The target is a transcriptional regulator from Flavobacteriales.

Target sequence: MGFGERLKELRETKGISKTDLANKISLHYSQIGRYERNEANPSADMLKKLANELDVTTDYLMNGTTNDLADELINDKTLINQFKKIAQLSDENKKVVVSLIDAFIFKQETKQRLSI

Starting minibinder: SISEIFKSLAEAAKKSDSPVAQNFGESLEILLRLAEKKGLNDTELIVVVIKFIRKFRKVLIEAEEKKRKKNS

A model of the two together, with the target as the first chain:
């Protein structure tokens, strides 16, 4: 995942429109779009402003360490061992659990759409 | 705080009568401890938890599909 995709994901996760983000850092709305499409790279100063507004480090924003860190954390050996136990579980309520997970994911995706 | 909300979710899931929900709660608790050691802020934590939830769903669905293939 490149810089532009990370910027878009963070902005949408926080529920911030491109226009709102641009206004908060004194940038033209179209430049946010160019950053998100990887058509331009921000200056070091602009990168600091973006990271601060999105409440992340500049290292994360530039290098994707949160997504790589997320993959590291969810693939930790202790967690993987817990996931392996799922295959052996007998649970009449698993469809309810799946439905709750689906509803949560749908709500998060809808929230991201509305932030645009 | 978002961390406290997720910790409460993990505790509630661990107290469920559903073994799958119990596994979810235990797994989420482990994830939150790992995230705390790394010093994630609220935005970073939300991203990690969403990714975890998607992975948990995938593993659960795949486990169910394997059982159906064995029975067919």
């Amino acid at each position: 995942m490149g810089f532009g995709e990370r910027l878009k994901e963070l902005r949408e996760t926080k529920g911030i429109s491109k226009t709102d983000l641009a206004n908060k850092i004194s940038l033209h709305y179209s430049q946010i779009g160019r950053y998100e499409r990887n058509e331009a790279n921000p200056s070091a100063d602009m990168l600091k402003k973006l990271a601060n507004e999105l409440d992340v480090t500049t290292d994360y924003l530039m290098n994707g360490t949160t997504n790589d860190l997320a993959d590291e954390l969810i693939n930790d050996k202790t967690l993987i061992n817990q996931f392996k136990k799922i295959a052996q579980l007998s649970d009449e309520n698993k469809k309810v659990v799946v439905s709750l997970i689906d509803a949560f994911i749908f709500k998060q995706e809808t929230k991201q759409r509305l932030s645009i | 705080s978002i961390s406290e909300i997720f910790k409460s979710l993990a505790e509630a899931a661990k107290k469920s009568d559903s073994p799958v929900a119990q596994n979810f709660g235990e797994s989420l608790e482990i994830l939150l401890r790992l995230a705390e050691k790394k010093g994630l802020n609220d935005t970073e934590l939300i991203v990690v938890v969403i990714k975890f939830i998607r992975k948990f769903r995938k593993v659960l669905i795949e486990a169910e599909e394997k059982k159906r293939k064995k029975n067919s």

All structures and binding effects described here come from prediction rather than measurement.

## Step 1: E64R

What happens when E64R reverses a charge in the binder's third helix?

Prediction: Computed binding goes down. Glu64 forms a salt bridge with the target's Lys94, whereas the mutant cannot be placed reliably. Arginine probably turns that attraction into repulsion. The starting design remains the template, the best design so far.

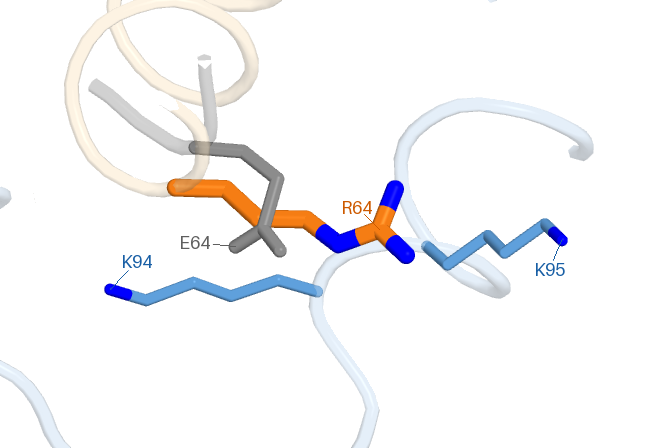
E64R near target Lys94 and Lys95, with the old side chain gray, the new one orange and target residues blue. Here and below, any dashes link polar atoms that lie close in one sampled model; the discussion ignores those that don't recur across predictions.

## Step 2: L31N

How does the second helix respond to the polar substitution L31N?

Prediction: Computed binding drops sharply. Leu31 rests against the target's Leu73 and Leu79, and no dependable complex emerges with asparagine. An amide is likely a poor partner for leucine side chains, which offer it no hydrogen bonds.

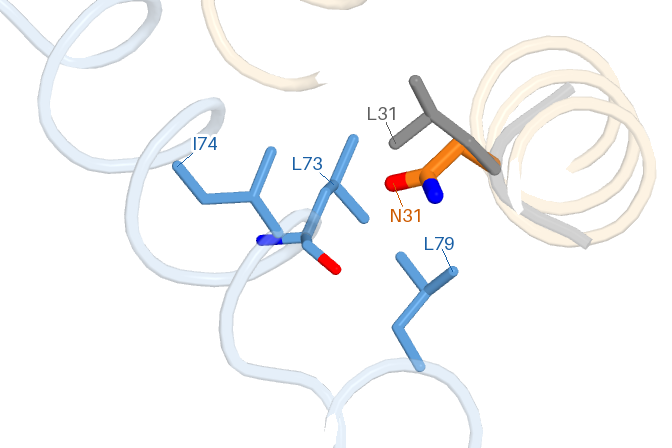
L31N, overlaid on the earlier design's pose, with target Leu73, Ile74 and Leu79.

## Step 3: I30N

Does asparagine fare differently next door, as I30N?

Prediction: This mutant also underperforms badly in silico. Ile30 lies against the target's Thr78, Leu79 and Gln82, while the mutant's placement is uncertain. Even with two polar partners, the site seems to prefer a hydrocarbon side chain.

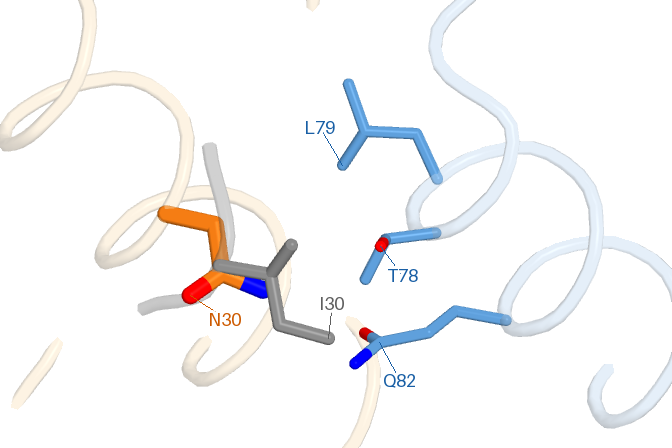
I30N with target Thr78, Leu79 and Gln82.

## Step 4: S27H

What does a larger side chain, S27H, do in the same helix?

Prediction: Computed binding goes down steeply. Ser27 only grazes the target's Leu79, Gln82 and Phe83, and histidine yields no convincing bound arrangement. The ring may not fit: light contact need not mean spare room.

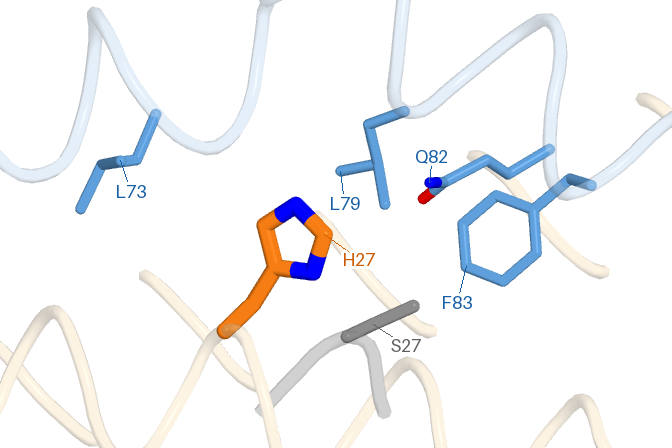
S27H with target Leu73, Leu79, Gln82 and Phe83.

## Step 5: N41D

What follows when N41D puts a negative charge in a binder loop?

Prediction: Computed binding goes up, and the mutant becomes the template. Asn41 touches the target's Asp55 and hydrogen-bonds to its backbone, while aspartate has no lasting target partner. Binder Ile30, Thr43 and Glu44 also lose interactions with target Thr78, Lys14 and Thr66, respectively. These losses do not explain the gain.

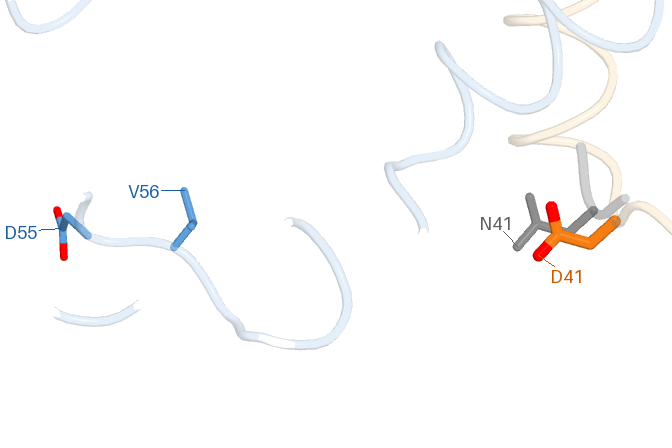
N41D with target Asp55 and Val56.

## Step 6: I53A

What is the effect of trimming a third-helix side chain with I53A?

Prediction: The predicted affinity rises, so I53A joins N41D in the template. Ile53 contacts the target's Ile101 and Phe104, whereas alanine meets Phe104 and Ile105. Binder Leu9 and Val49 now reach target Phe104, and binder Phe6 reaches target Gln108, though binder Asn23 leaves target Ile86. The smaller residue may let its neighbours settle closer.

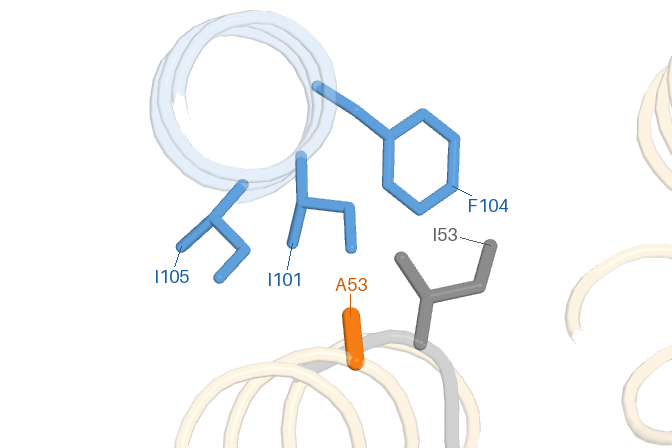
I53A with target Ile101, Phe104 and Ile105.

## Step 7: P19N

How does P19N fare at the start of the second helix?

Prediction: It underperforms the template by a wide margin in silico. Pro19 nestles against the target's Leu89 and Asp91; asparagine offers only a backbone hydrogen bond to that aspartate. One bond apparently cannot replace the ring's fit and rigidity.

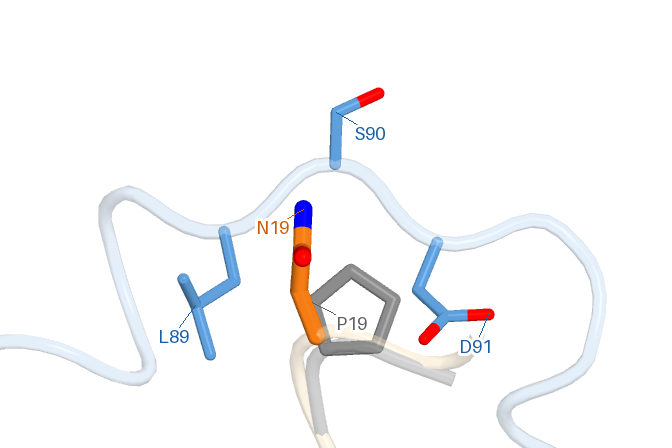
P19N with target Leu89, Ser90 and Asp91.

## Step 8: K55R

Does exchanging positive side chains through K55R matter in the third helix?

Prediction: Computed binding holds about level, and the template keeps lysine. Both residues lie along the target's Ile74 and Phe83, and arginine adds a hydrogen bond to target Asn75. The shared nonpolar contact may count for more than the tip.

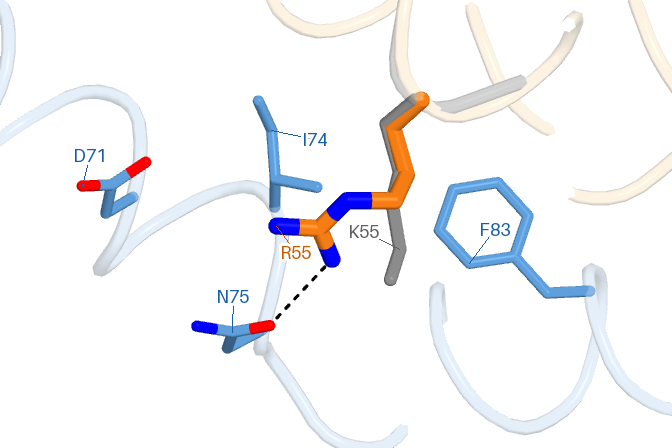
K55R with target Asp71, Ile74, Asn75 and Phe83.

## Step 9: N23Q

What if N23Q lengthens a second-helix amide by one carbon?

Prediction: The predicted affinity decreases greatly. Glutamine keeps Asn23's hydrogen bond to the backbone of target Gln82, adds one to its side chain, and touches target Lys85 and Leu89. Binder Val48 also gains target Leu73. However, binder Glu26 loses its hydrogen bond to target Gln82, and binder Pro19 and Phe6 lose target Leu89 and Gln108, respectively. Glutamine may be taking over partners better served by its neighbours.

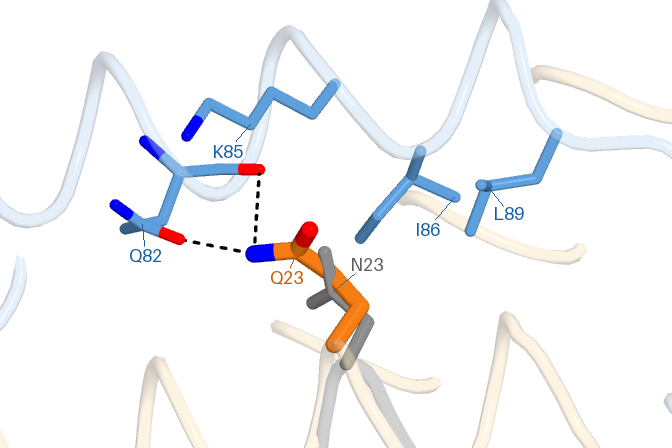
N23Q with target Gln82, Lys85, Ile86 and Leu89.

## Step 10: K67E

What does the charge reversal K67E do late in the third helix?

Prediction: Computed binding is essentially unchanged, and the template stands. Lys67 hydrogen-bonds to the backbone of target Leu89 but sits near the similarly charged target Lys94. Glutamate makes no persistent contact, and binder Leu60 loses target Ile86. Relief of repulsion may offset these losses.

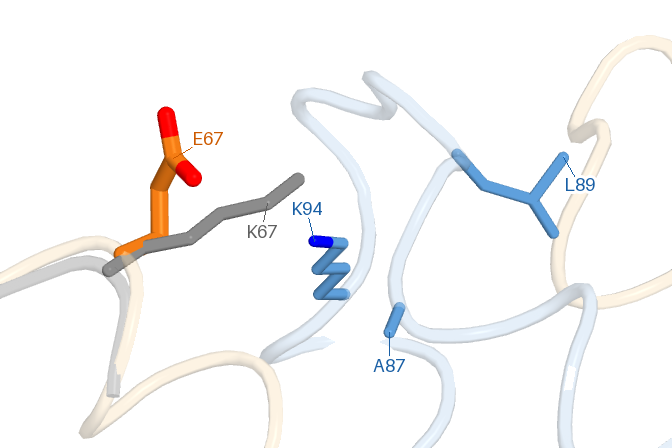
K67E with target Ala87, Leu89 and Lys94.

## Step 11: V47S

How does a small polar residue, V47S, suit the early part of that helix?

Prediction: The predicted affinity falls a long way. Val47 presses against target Thr66, while serine merely brushes target Gln112. The lost nonpolar contact seems to outweigh a new hydrogen bond between binder Lys55 and target Asn75.

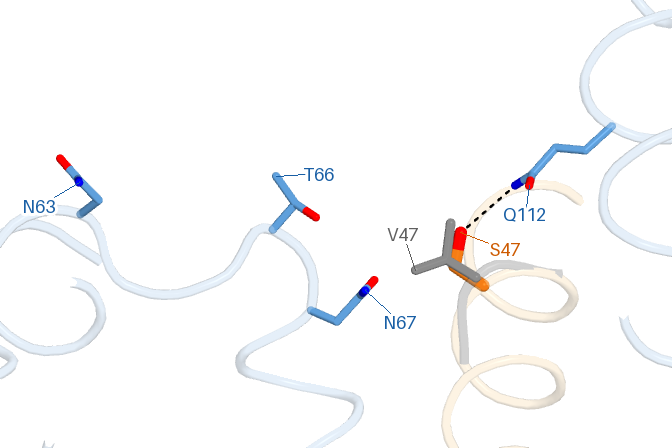
V47S with target Asn63, Thr66, Asn67 and Gln112.

## Step 12: R57K

Does the target distinguish arginine from lysine in the third-helix mutation R57K?

Prediction: Computed binding stays about the same, so the template retains arginine. Lysine preserves the salt bridge to target Asp102 and the contact with target Val98, giving up target Ile101. The positive charge is plausibly the main requirement.

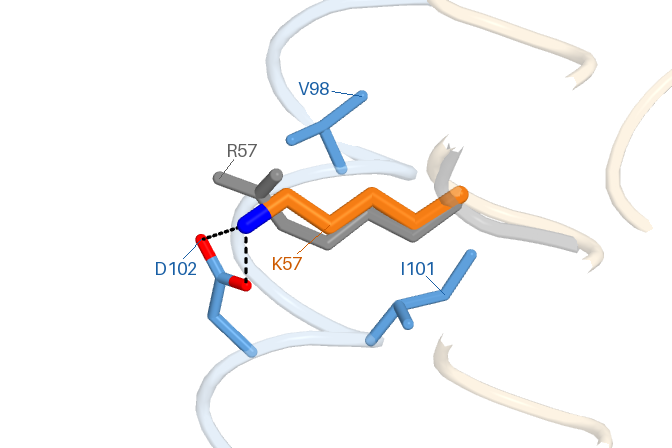
R57K with target Val98, Ile101 and Asp102.

## Step 13: A53P

What happens when binder position 53 changes again, through A53P?

Prediction: In silico, the mutant underperforms severely. Ala53 fits against the target's Phe104 and Ile105, but proline gives no trustworthy complex. Lacking a backbone amide hydrogen, it probably distorts the third helix.

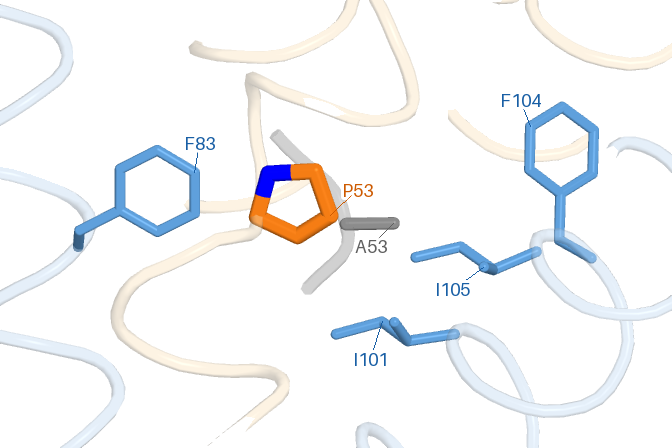
A53P with target Phe83, Ile101, Phe104 and Ile105.

## Step 14: L31E

How does binder position 31 respond to a charge, with L31E?

Prediction: There is a large decrease in predicted affinity. In this template Leu31 contacts target Leu79, and glutamate leaves the binding arrangement unresolved. Together with L31N, this suggests that polar groups, charged or neutral, are costly to bury here.

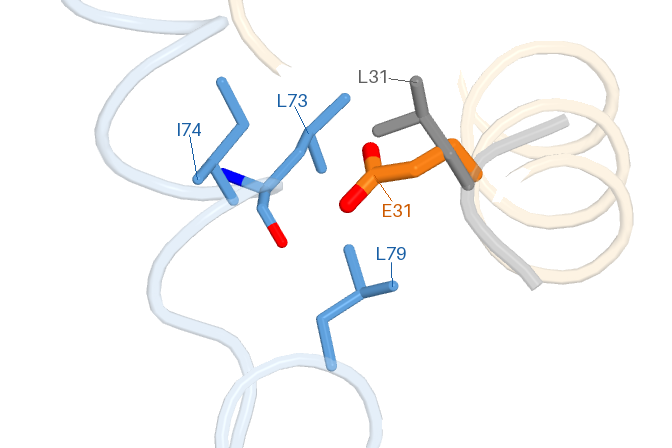
L31E, overlaid on the earlier design's pose, with target Leu73, Ile74 and Leu79.

## Step 15: L60A

What comes of shortening another third-helix residue with L60A?

Prediction: Computed binding goes far down. Leu60 engages the target's Ile86, Lys94 and Val98, which alanine scarcely reaches. Although binder Ala63 picks up target Ile86, the mutation likely leaves a cavity.

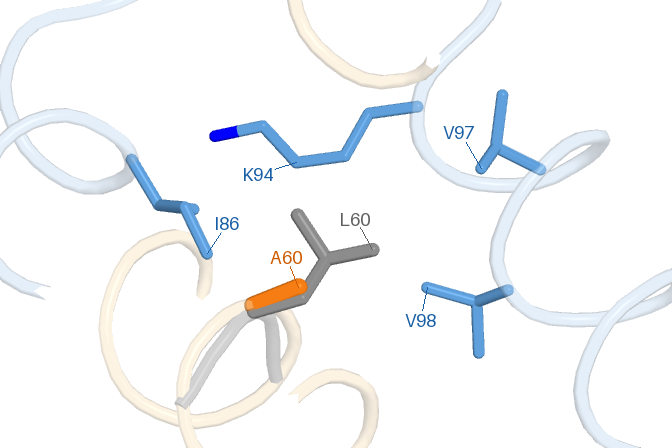
L60A with target Ile86, Lys94, Val97 and Val98.

## Step 16: F24W

What does a larger aromatic group, F24W, do in the second helix?

Prediction: The predicted affinity increases, and the template takes the mutation. Phe24 touches target Ile101, while tryptophan spans both that residue and target Phe104. Binder Ile30 and Val48 gain target Thr78 and Leu73, respectively, and binder Lys55 hydrogen-bonds to target Asn75, though binder Lys51 and Phe52 lose target Ile74. The broader ring probably covers the hydrophobic surface more fully.

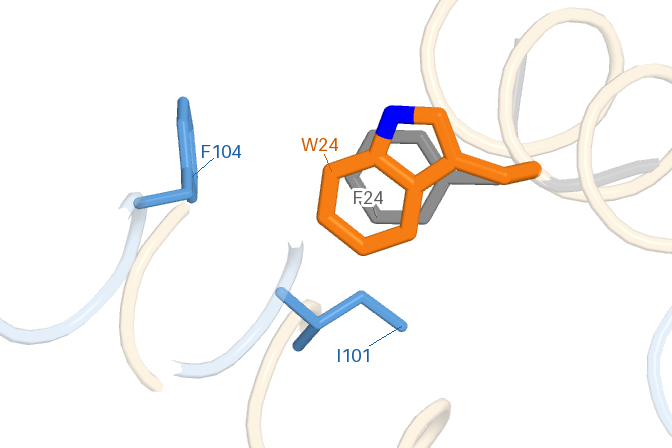
F24W with target Ile101 and Phe104.

## What the predictions favor

The best design overall carries F24W+N41D+I53A. Its complex is modelled with confidence, and its predicted affinity is far above that of the start.

Final minibinder: SISEIFKSLAEAAKKSDSPVAQNWGESLEILLRLAEKKGLDDTELIVVVIKFARKFRKVLIEAEEKKRKKNS

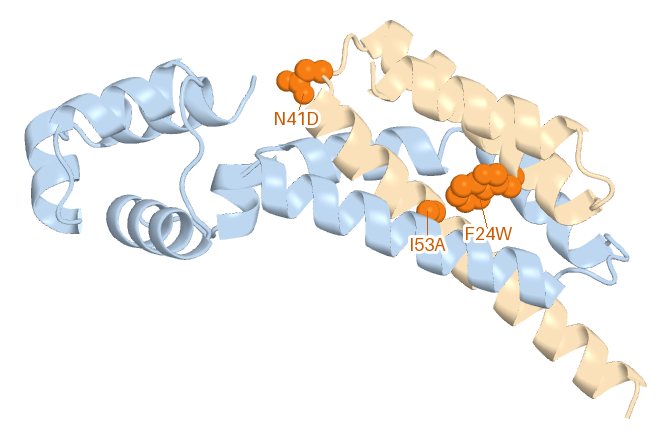
The final complex, with the target pale blue, the binder pale orange and the side chains changed by F24W+N41D+I53A as orange spheres.

The predictions favor a closely fitted hydrophobic face on the binder's second and third helices. Binder Ile30 and Leu31 cover the area around target Leu79, binder Val47 meets target Thr66, and binder Leu60 reaches target Ile86 and Val98. Around target Phe104, they favor a large aromatic at binder position 24 and a small, helix-friendly alanine at 53.

Elsewhere on the binder, they favor keeping Pro19, the short Asn23 and the small Ser27, along with Asp41, whose benefit is unexplained. An acid at binder position 64 complements target Lys94, and a base at 57 complements target Asp102. Lysine and arginine serve about equally at binder positions 55 and 57, and position 67 tolerates either charge.

The changes to avoid in the binder are polar residues at 30, 31 or 47, extra bulk at 23 or 27, a shortened side chain at 60, a positive charge at 64, and proline in the middle of the third helix.